How does a small protein hold on to a surface where greasy side chains lie among charges and exposed backbone? It has to cover the nonpolar parts without stranding the polar groups that give up their water. That was the problem posed by our target, a Suppressor of fused-like domain-containing protein from Bacillaceae.

The target sequence was: MKLNDLLKENKIVAFGFPAVRELVRYDNKESDNIIIISTLAPSLLVGYGVNEYYGLELPRDKTFNTGLDIIKADINVFKYRLTALEIYPWEMKNDFVIASRHIGTVEILKSEFSFLQNVPVFERVEAEDIKGKHVYGTLPHRLIIECDLYTAVTIKGFDNAKDGDLMGKELKERIQISENPIMLEMIE

The starting minibinder, 64 residues long, was: SEKRKYLEKNPAVLAAVKLLIALKRAGYDPAKYMDGYDGDVPISKIEVDEPTDEEYDDFYDEFF

Predicted starting complex, target first:
């Protein structure tokens, strides 16, 4: 489905940087349908109680300064179902893996969760590495749909220029591990 | 308000709007959080009360 066709049929609420939020200027103000369009990580959307949305995956090699830039880019959008599961890790039947490029994060995960001590660790993840798995760590949006369950691990206020060697006590104070795993499904 | 009634057509939208209004009531900028801000106050920690009709109308007019 094309973004522009979606906007012609619906009123929207948009989550994302200012250019993404400008997409509301191009929606159908008269529509009886309201939808969510987002570029945000699914772990953030869970906090808003969002369970269905249209994901806008912008090309990584382009810059979008305005909503019109996004409109002109002829972007495909996909509908997603987002579920937060209130279950314990020992109730889950999936094998676990860790997805992280940050060794300090991997060490904290292994120290906090005994069931993660001997699992595969991937710094560069492919879909086949995580299919059927419960992933702890950080995945790009396109890969979250490839695993069965995802427990997002983030670093509060992370700045690549400032936090390059973040580890130990400071990392432990800033690390955020989602309380509930999520399932993300691409639907139509 | 009629805008509140309209938002109820999508329960996920209504839930998100209530939380963003609660952030605004607490003195934070909803637009910053809609941009993906994850700094000082996690949205999971904000207490959400039912917004007034005026709060729905003001939010709707700004962001819709």
């Amino acid at each position: 489905m094309k973004l522009n066709d979606l906007l012609k049929e619906n009123k929207i609420v948009a989550f994302g940087f200012p250019a993404v939020r400008e997409l509301v200027r191009y929606d159908n103000k008269e529509s009886d349908n309201i939808i969510i369009i987002s570029t945000l990580a699914p772990s953030l959307l869970v906090g808003y109680g969002v369970n269905e949305y249209y994901g806008l995956e912008l090309p990584r090699d382009k810059t979008f300064n305005t909503g019109l830039d996004i409109i002109k880019a002829d972007i495909n959008v996909f509908k997603y179902r987002l579920t937060a599961l209130e279950i314990y890790p020992w109730e889950m039947k999936n094998d676990f893996v860790i997805a992280s490029r940050h060794i300090g994060t991997v060490e904290i995960l292994k120290s906090e969760f005994s069931f993660l001590q001997n699992v595969p660790v991937f710094e560069r993840v492919e879909a086949e590495d995580i299919k059927g798995k419960h992933v702890y760590g950080t995945l790009p949006h396109r890969l979250i749909i490839e695993c069965d369950l995802y427990t997002a691990v983030t670093i509060k206020g992370f700045d690549n220029a400032k936090d390059g060697d973040l580890m130990g006590k400071e990392l432990k104070e800033r690390i955020q591990i989602s309380e509930n795993p999520i399932m993300l499904e691409m639907i139509e | 308000s009629e805008k509140r009634k309209y938002l109820e057509k999508n329960p996920a939208v209504l839930a998100a709007v209530k939380l963003l209004i609660a952030l605004k009531r607490a003195g934070y900028d909803p637009a910053k959080y809609m941009d993906g801000y994850d700094g000082d106050v996690p949205i999971s920690k904000i207490e959400v009360d039912e917004p007034t009709d005026e709060e729905y109308d003001d939010f709707y007019d700004e962001f819709f």

Every structure and binding outcome here came from computational prediction, and none from an assay.

## Mutant 1: D38W

The D38W mutant was compared with the start, our first working design, and its predicted binding was judged equivalent. In a binder loop, D38 had only grazed the target. Tryptophan lay against target L44, G47, Y48 and Q176, but binder G39 lost its backbone hydrogen bond to target K156. Perhaps gain and loss cancelled. The aspartate stayed.

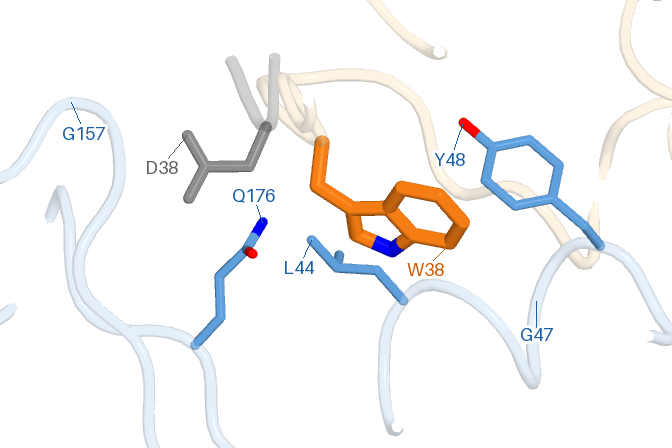
D38W, with the old side chain gray, the new one orange, and target L44, G47, Y48, G157 and Q176 blue. Throughout, dashed lines are the polar contacts of just the one model drawn; only those that persist from model to model count as bonds in the text.

## Mutant 2: Y33D and Y60E

As for Y33D with Y60E, the binder ended up binding far worse in the prediction. Y33, in helix 3, had hydrogen-bonded through its backbone to target Y48, while Y60, in helix 4, had rested on target K11. With both rings exchanged for acids, the binder could not be placed reliably.

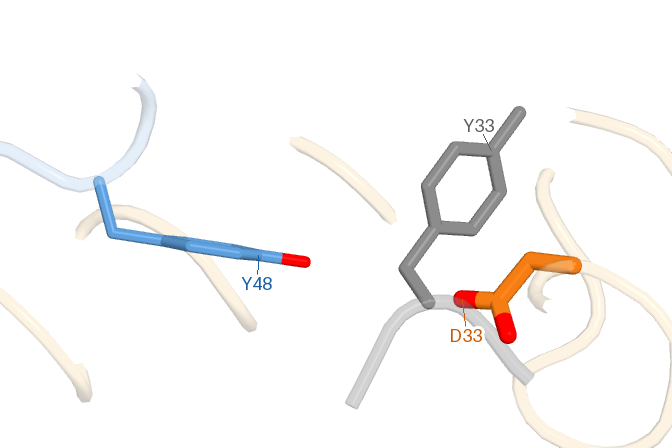
Y33D laid onto the earlier pose, beside target Y48.

## Mutant 3: K9S and I43N

After K9S and I43N, the binder showed a large loss in predicted affinity. K9, in helix 1, had formed a salt bridge with target D32, and the loop residue I43 had covered target G47 and Y48. No convincing pose emerged, and losing either the charge or the nonpolar cover could have been responsible.

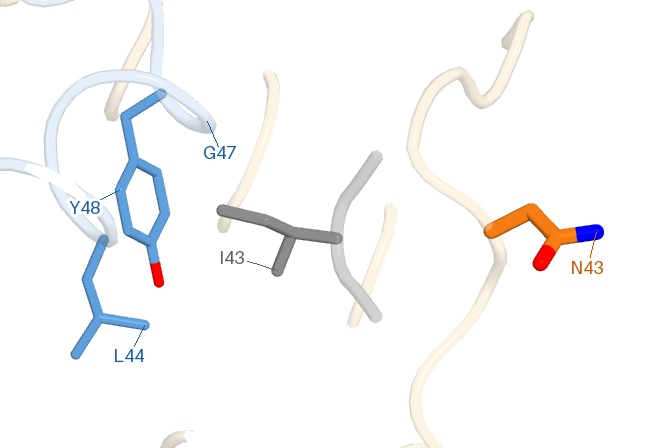
I43N laid onto the earlier pose, near target L44, G47 and Y48.

## Mutant 4: Y33E

Once Y33E was in place, the binder was predicted to hold the target far more loosely, with no dependable pose. Here one replacement sufficed. Glutamate has the same backbone to offer target Y48, so that hydrogen bond alone did not explain the result. The ring may have helped hold helix 3 in position.

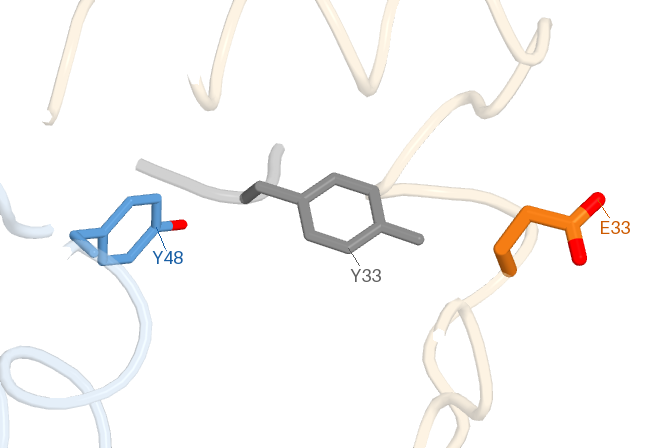
Y33E laid onto the earlier pose, next to target Y48.

## Mutant 5: V13N and D40L

The mutant carrying V13N and D40L was judged about equal to the working design in computed binding. Binder V13, in helix 2, had nestled against target V13, I34 and I36, whereas asparagine only brushed I34. The loop residue D40 had skimmed target K156, and leucine found no lasting partner. The binder also sat differently, so the tie said little about the original site. Neither replacement was kept.

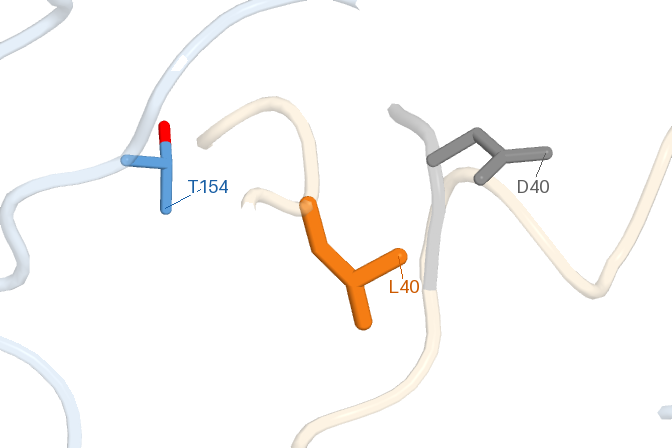
D40L near target T154, with the old binder laid onto the new pose.

## Mutant 6: D35W and I43M

With D35W and I43M, modelled binding ended up far worse. Tryptophan removed the helix 3 charge that had paired with target R21, and methionine put a flexible chain where branched I43 had met target G47 and Y48. The pose was uncertain, and the two effects could not be separated.

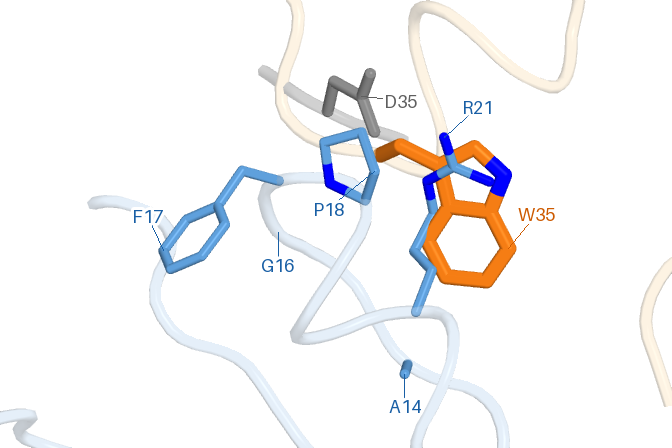
D35W laid onto the earlier pose, among target A14, G16, F17, P18 and R21.

## Mutant 7: V13M

After V13M, predicted affinity fell far below that of the working design. Methionine is nonpolar, like the valine that had fitted against target V13, I34 and I36, yet it gave no trustworthy pose. Shape probably mattered, with the longer chain finding too little room against these strands.

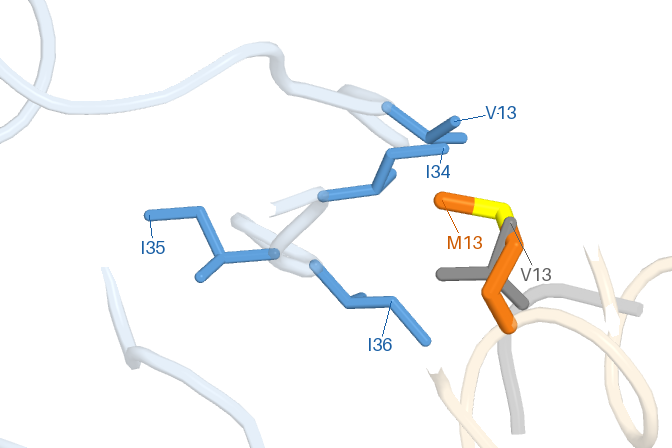
Binder V13M with target V13, I34, I35 and I36.

## Mutant 8: L7A and Y60F

Once L7A and Y60F were introduced, the binder was expected to bind much more loosely. L7, in helix 1, had scarcely reached target I34, and Y60, which had leaned on target K11, lost only its hydroxyl. Those modest contacts did not explain why no reliable pose remained. Leucine may have supported the binder's own fold.

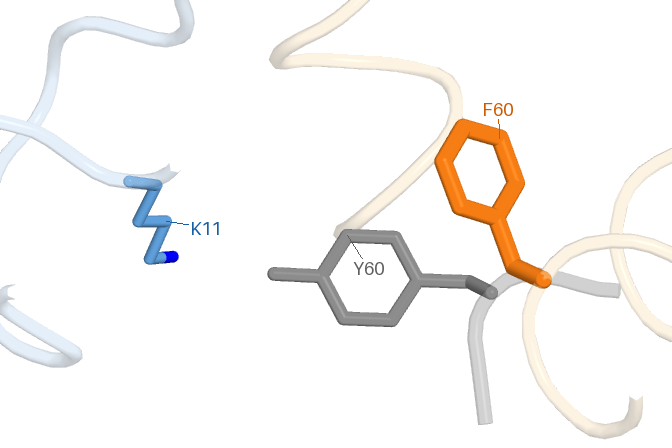
Y60F beside target K11.

## Mutant 9: A16I and Y60S

The A16I and Y60S mutant was set against the working design, and its predicted binding was judged worse. In helix 2, A16 had lightly touched target F15 and Y48, and isoleucine settled against F15, I36 and V50. Serine, however, gave up the contact with target K11. Binder L20, G39 and F64 also lost contacts with target Y48, K156 and K11, respectively, so the losses apparently outweighed the added packing.

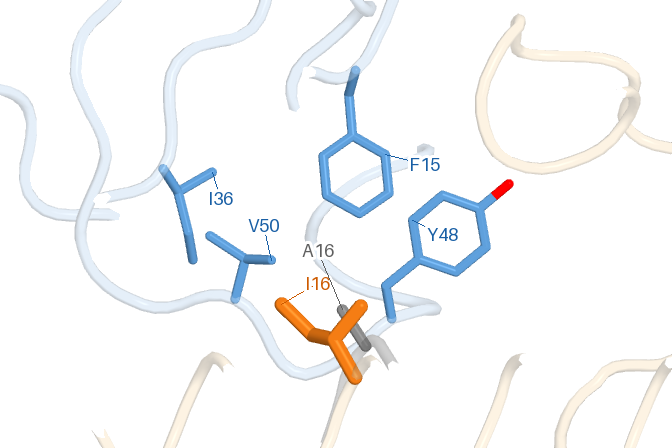
A16I with target F15, I36, Y48 and V50.

## Mutant 10: A12N

As for A12N, the binder ended up with weaker computed binding. This helix 2 alanine had made only glancing contacts, and asparagine hydrogen-bonded to the backbone of target N51 and E52. But the pose shifted. Binder A15 and A16 gained packing, while Y6 lost its contact with target K11, and L20 and Y33 lost theirs with target Y48. The new bonds seemed to cost the binder its wider fit.

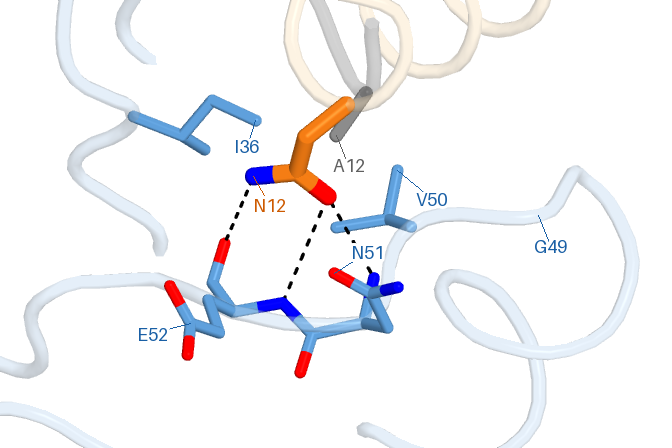
A12N with target I36, G49, V50, N51 and E52.

## Mutant 11: G36W

After G36W, the binder showed a steep drop in expected affinity and had no credible pose. The loop glycine had been just within reach of target L40 and L44. There may have been no space for tryptophan, or the loop may have needed backbone angles that favor glycine.

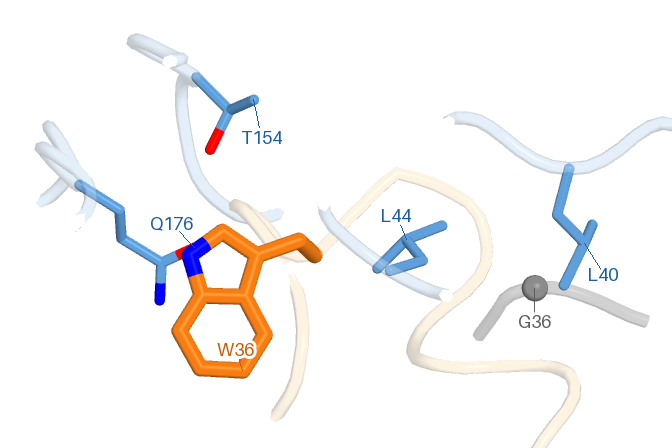
G36W laid onto the earlier pose, near target L40, L44, T154 and Q176.

## Mutant 12: N10L and V13A

Once it carried N10L and V13A, the binder was modelled as binding far more loosely. Leucine could not supply the hydrogen bond from loop residue N10 to the backbone of target I34, and alanine offered less surface to target V13, I34 and I36. No secure pose was found, and either loss might have been to blame.

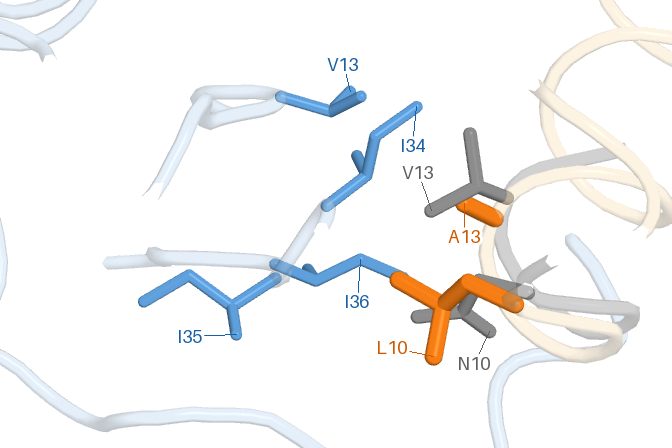
Binder V13A and N10L with target V13, I34, I35 and I36.

## Mutant 13: A12S

The A12S mutant was compared with the working design, still the start, and its predicted binding was judged better. Where alanine had hardly touched, serine met target V50 and hydrogen-bonded to the backbone of N51 and E52. Binder V13, A15 and D35 gained packing against target I35, G49 and R21, respectively. Asparagine had reached the same backbone, but the shorter serine apparently did so without displacing the binder. This became the working design.

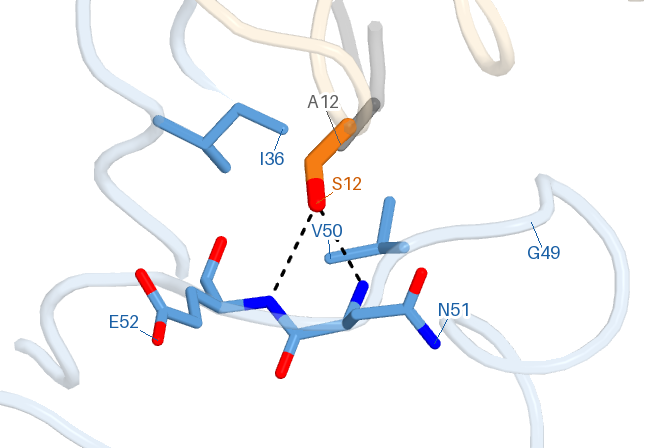
A12S with target I36, G49, V50, N51 and E52.

## Mutant 14: S12F and Y60D

With S12F and Y60D, the binder ended up worse in predicted binding than the new working design. Phenylalanine lay against target N51 and E52 but lacked serine's hydrogen bonds. Aspartate made no stable contact, although its charge might have suited target K11. Binder K9 also lost a hydrogen bond to target D32, and D35 its packing on target R21. Neither replacement went forward.

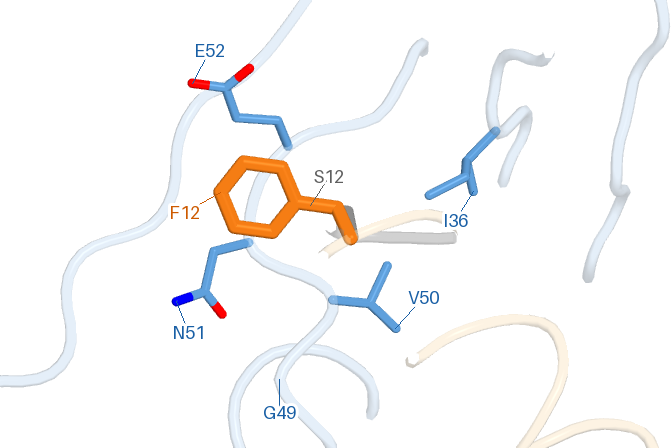
S12F with target I36, G49, V50, N51 and E52.

## Mutant 15: Y33Q and F64Q

After Y33Q and F64Q, the binder showed a large loss in modelled affinity. The terminal F64 had covered target K11, V13 and I34, whereas glutamine merely grazed K11 and K29. Position 33 traded its backbone bond to target Y48 for contact with P18. The pose slid, bringing binder L19 and L23 onto target F15 while helix 1 lost hydrogen bonds to target S31 and D32. Either ring, or both, may have anchored the earlier arrangement.

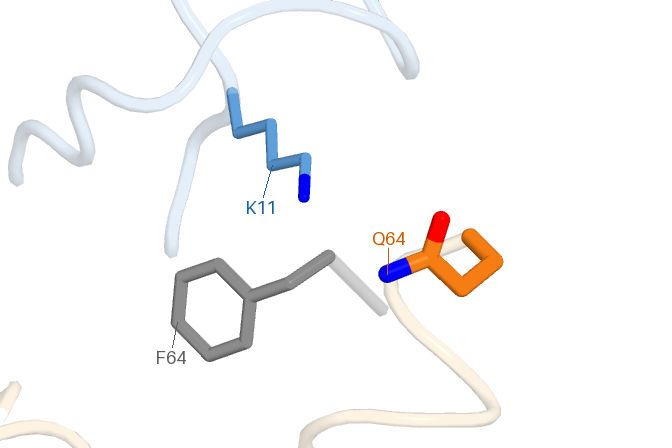
F64Q near target K11, with the old binder laid onto the new pose.

## Mutant 16: S12L and L19K

Once S12L and L19K were made, the binder was predicted to bind more tightly. Leucine surrendered serine's hydrogen bonds and rested on target N51. Further along helix 2, lysine preserved the packing against target Y48 and added a hydrogen bond to the backbone of G47, as a long carbon chain tipped with an amine can. Among other adjustments, binder A16 gained contact with target Y48, and binder V13 left target I35. Neither replacement could be credited alone, and both entered the working design.

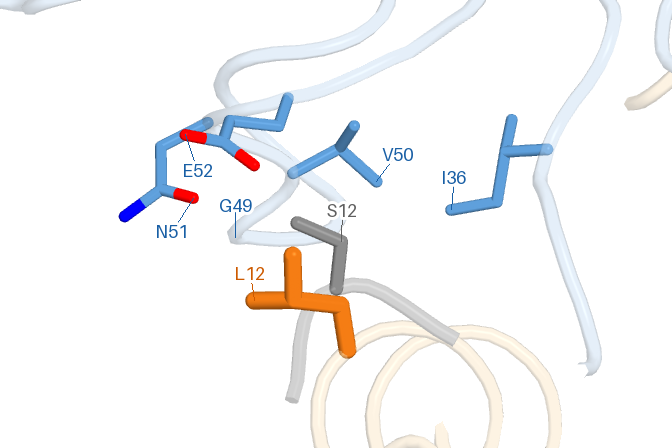
S12L with target I36, G49, V50, N51 and E52.

## Mutant 17: A31F

The A31F mutant was weighed against that design, and its computed binding was judged far worse. In helix 3, alanine had barely reached target R21, and phenylalanine pressed against it. Binder Y60 gained contact with target K11, but L20 came off target F15, and F64 lost its backbone bond to target K11. The ring may have wedged the interface out of line, and it was not kept.

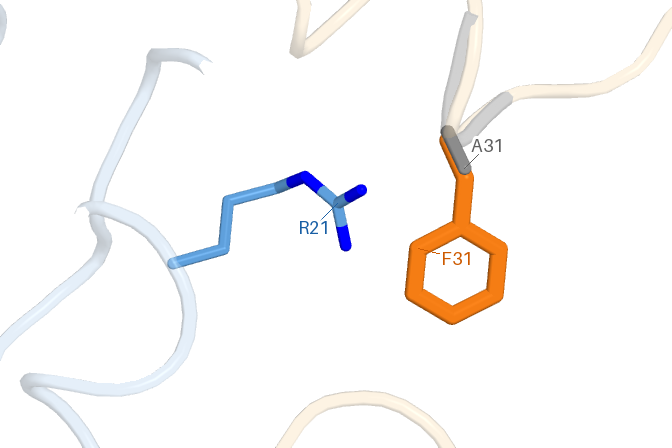
A31F beside target R21.

## What the target wanted

The best design overall was mutant 16, which differed from the start by A12L and L19K and ranked far above it in predicted binding.

Its sequence was: SEKRKYLEKNPLVLAAVKKLIALKRAGYDPAKYMDGYDGDVPISKIEVDEPTDEEYDDFYDEFF

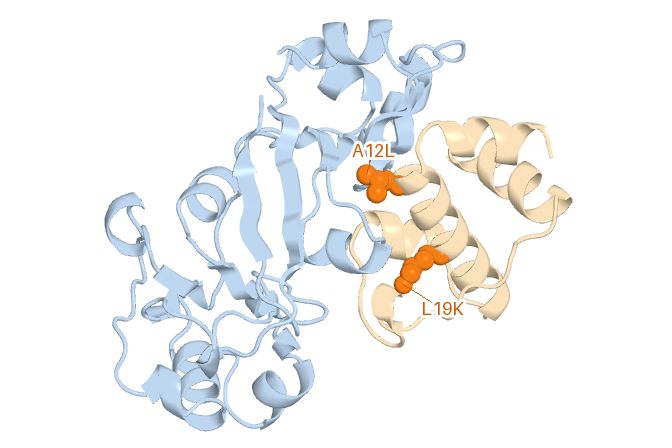
The final complex, with the target pale blue, the binder pale orange, and the side chains from A12L and L19K as orange spheres.

The predictions favored nonpolar cover over two patches. Binder Y6, V13 and F64 shared the strand surface formed by target K11, V13, I34 and I36, while binder A16, L20, M34 and I43 gathered around target F15 and Y48. Polar contacts surrounded these patches. Binder K9 paired with target D32, and binder N10, K19, M34 and D35 hydrogen-bonded to the target backbone at I34, G47, G16 and F17, respectively.

They also favored a compact valine at binder position 13 in this pose, tyrosine at 33, and small residues at 31 and 36. Position 12 did well with serine, or with leucine when accompanied by lysine at 19, so hydrogen bonding there was neither necessary nor sufficient. The clearest things to avoid were asparagine at 12, methionine at 13, an acid at 33, and large rings at 31 or 36. Across these predictions, a new contact had to be weighed against whatever it displaced elsewhere.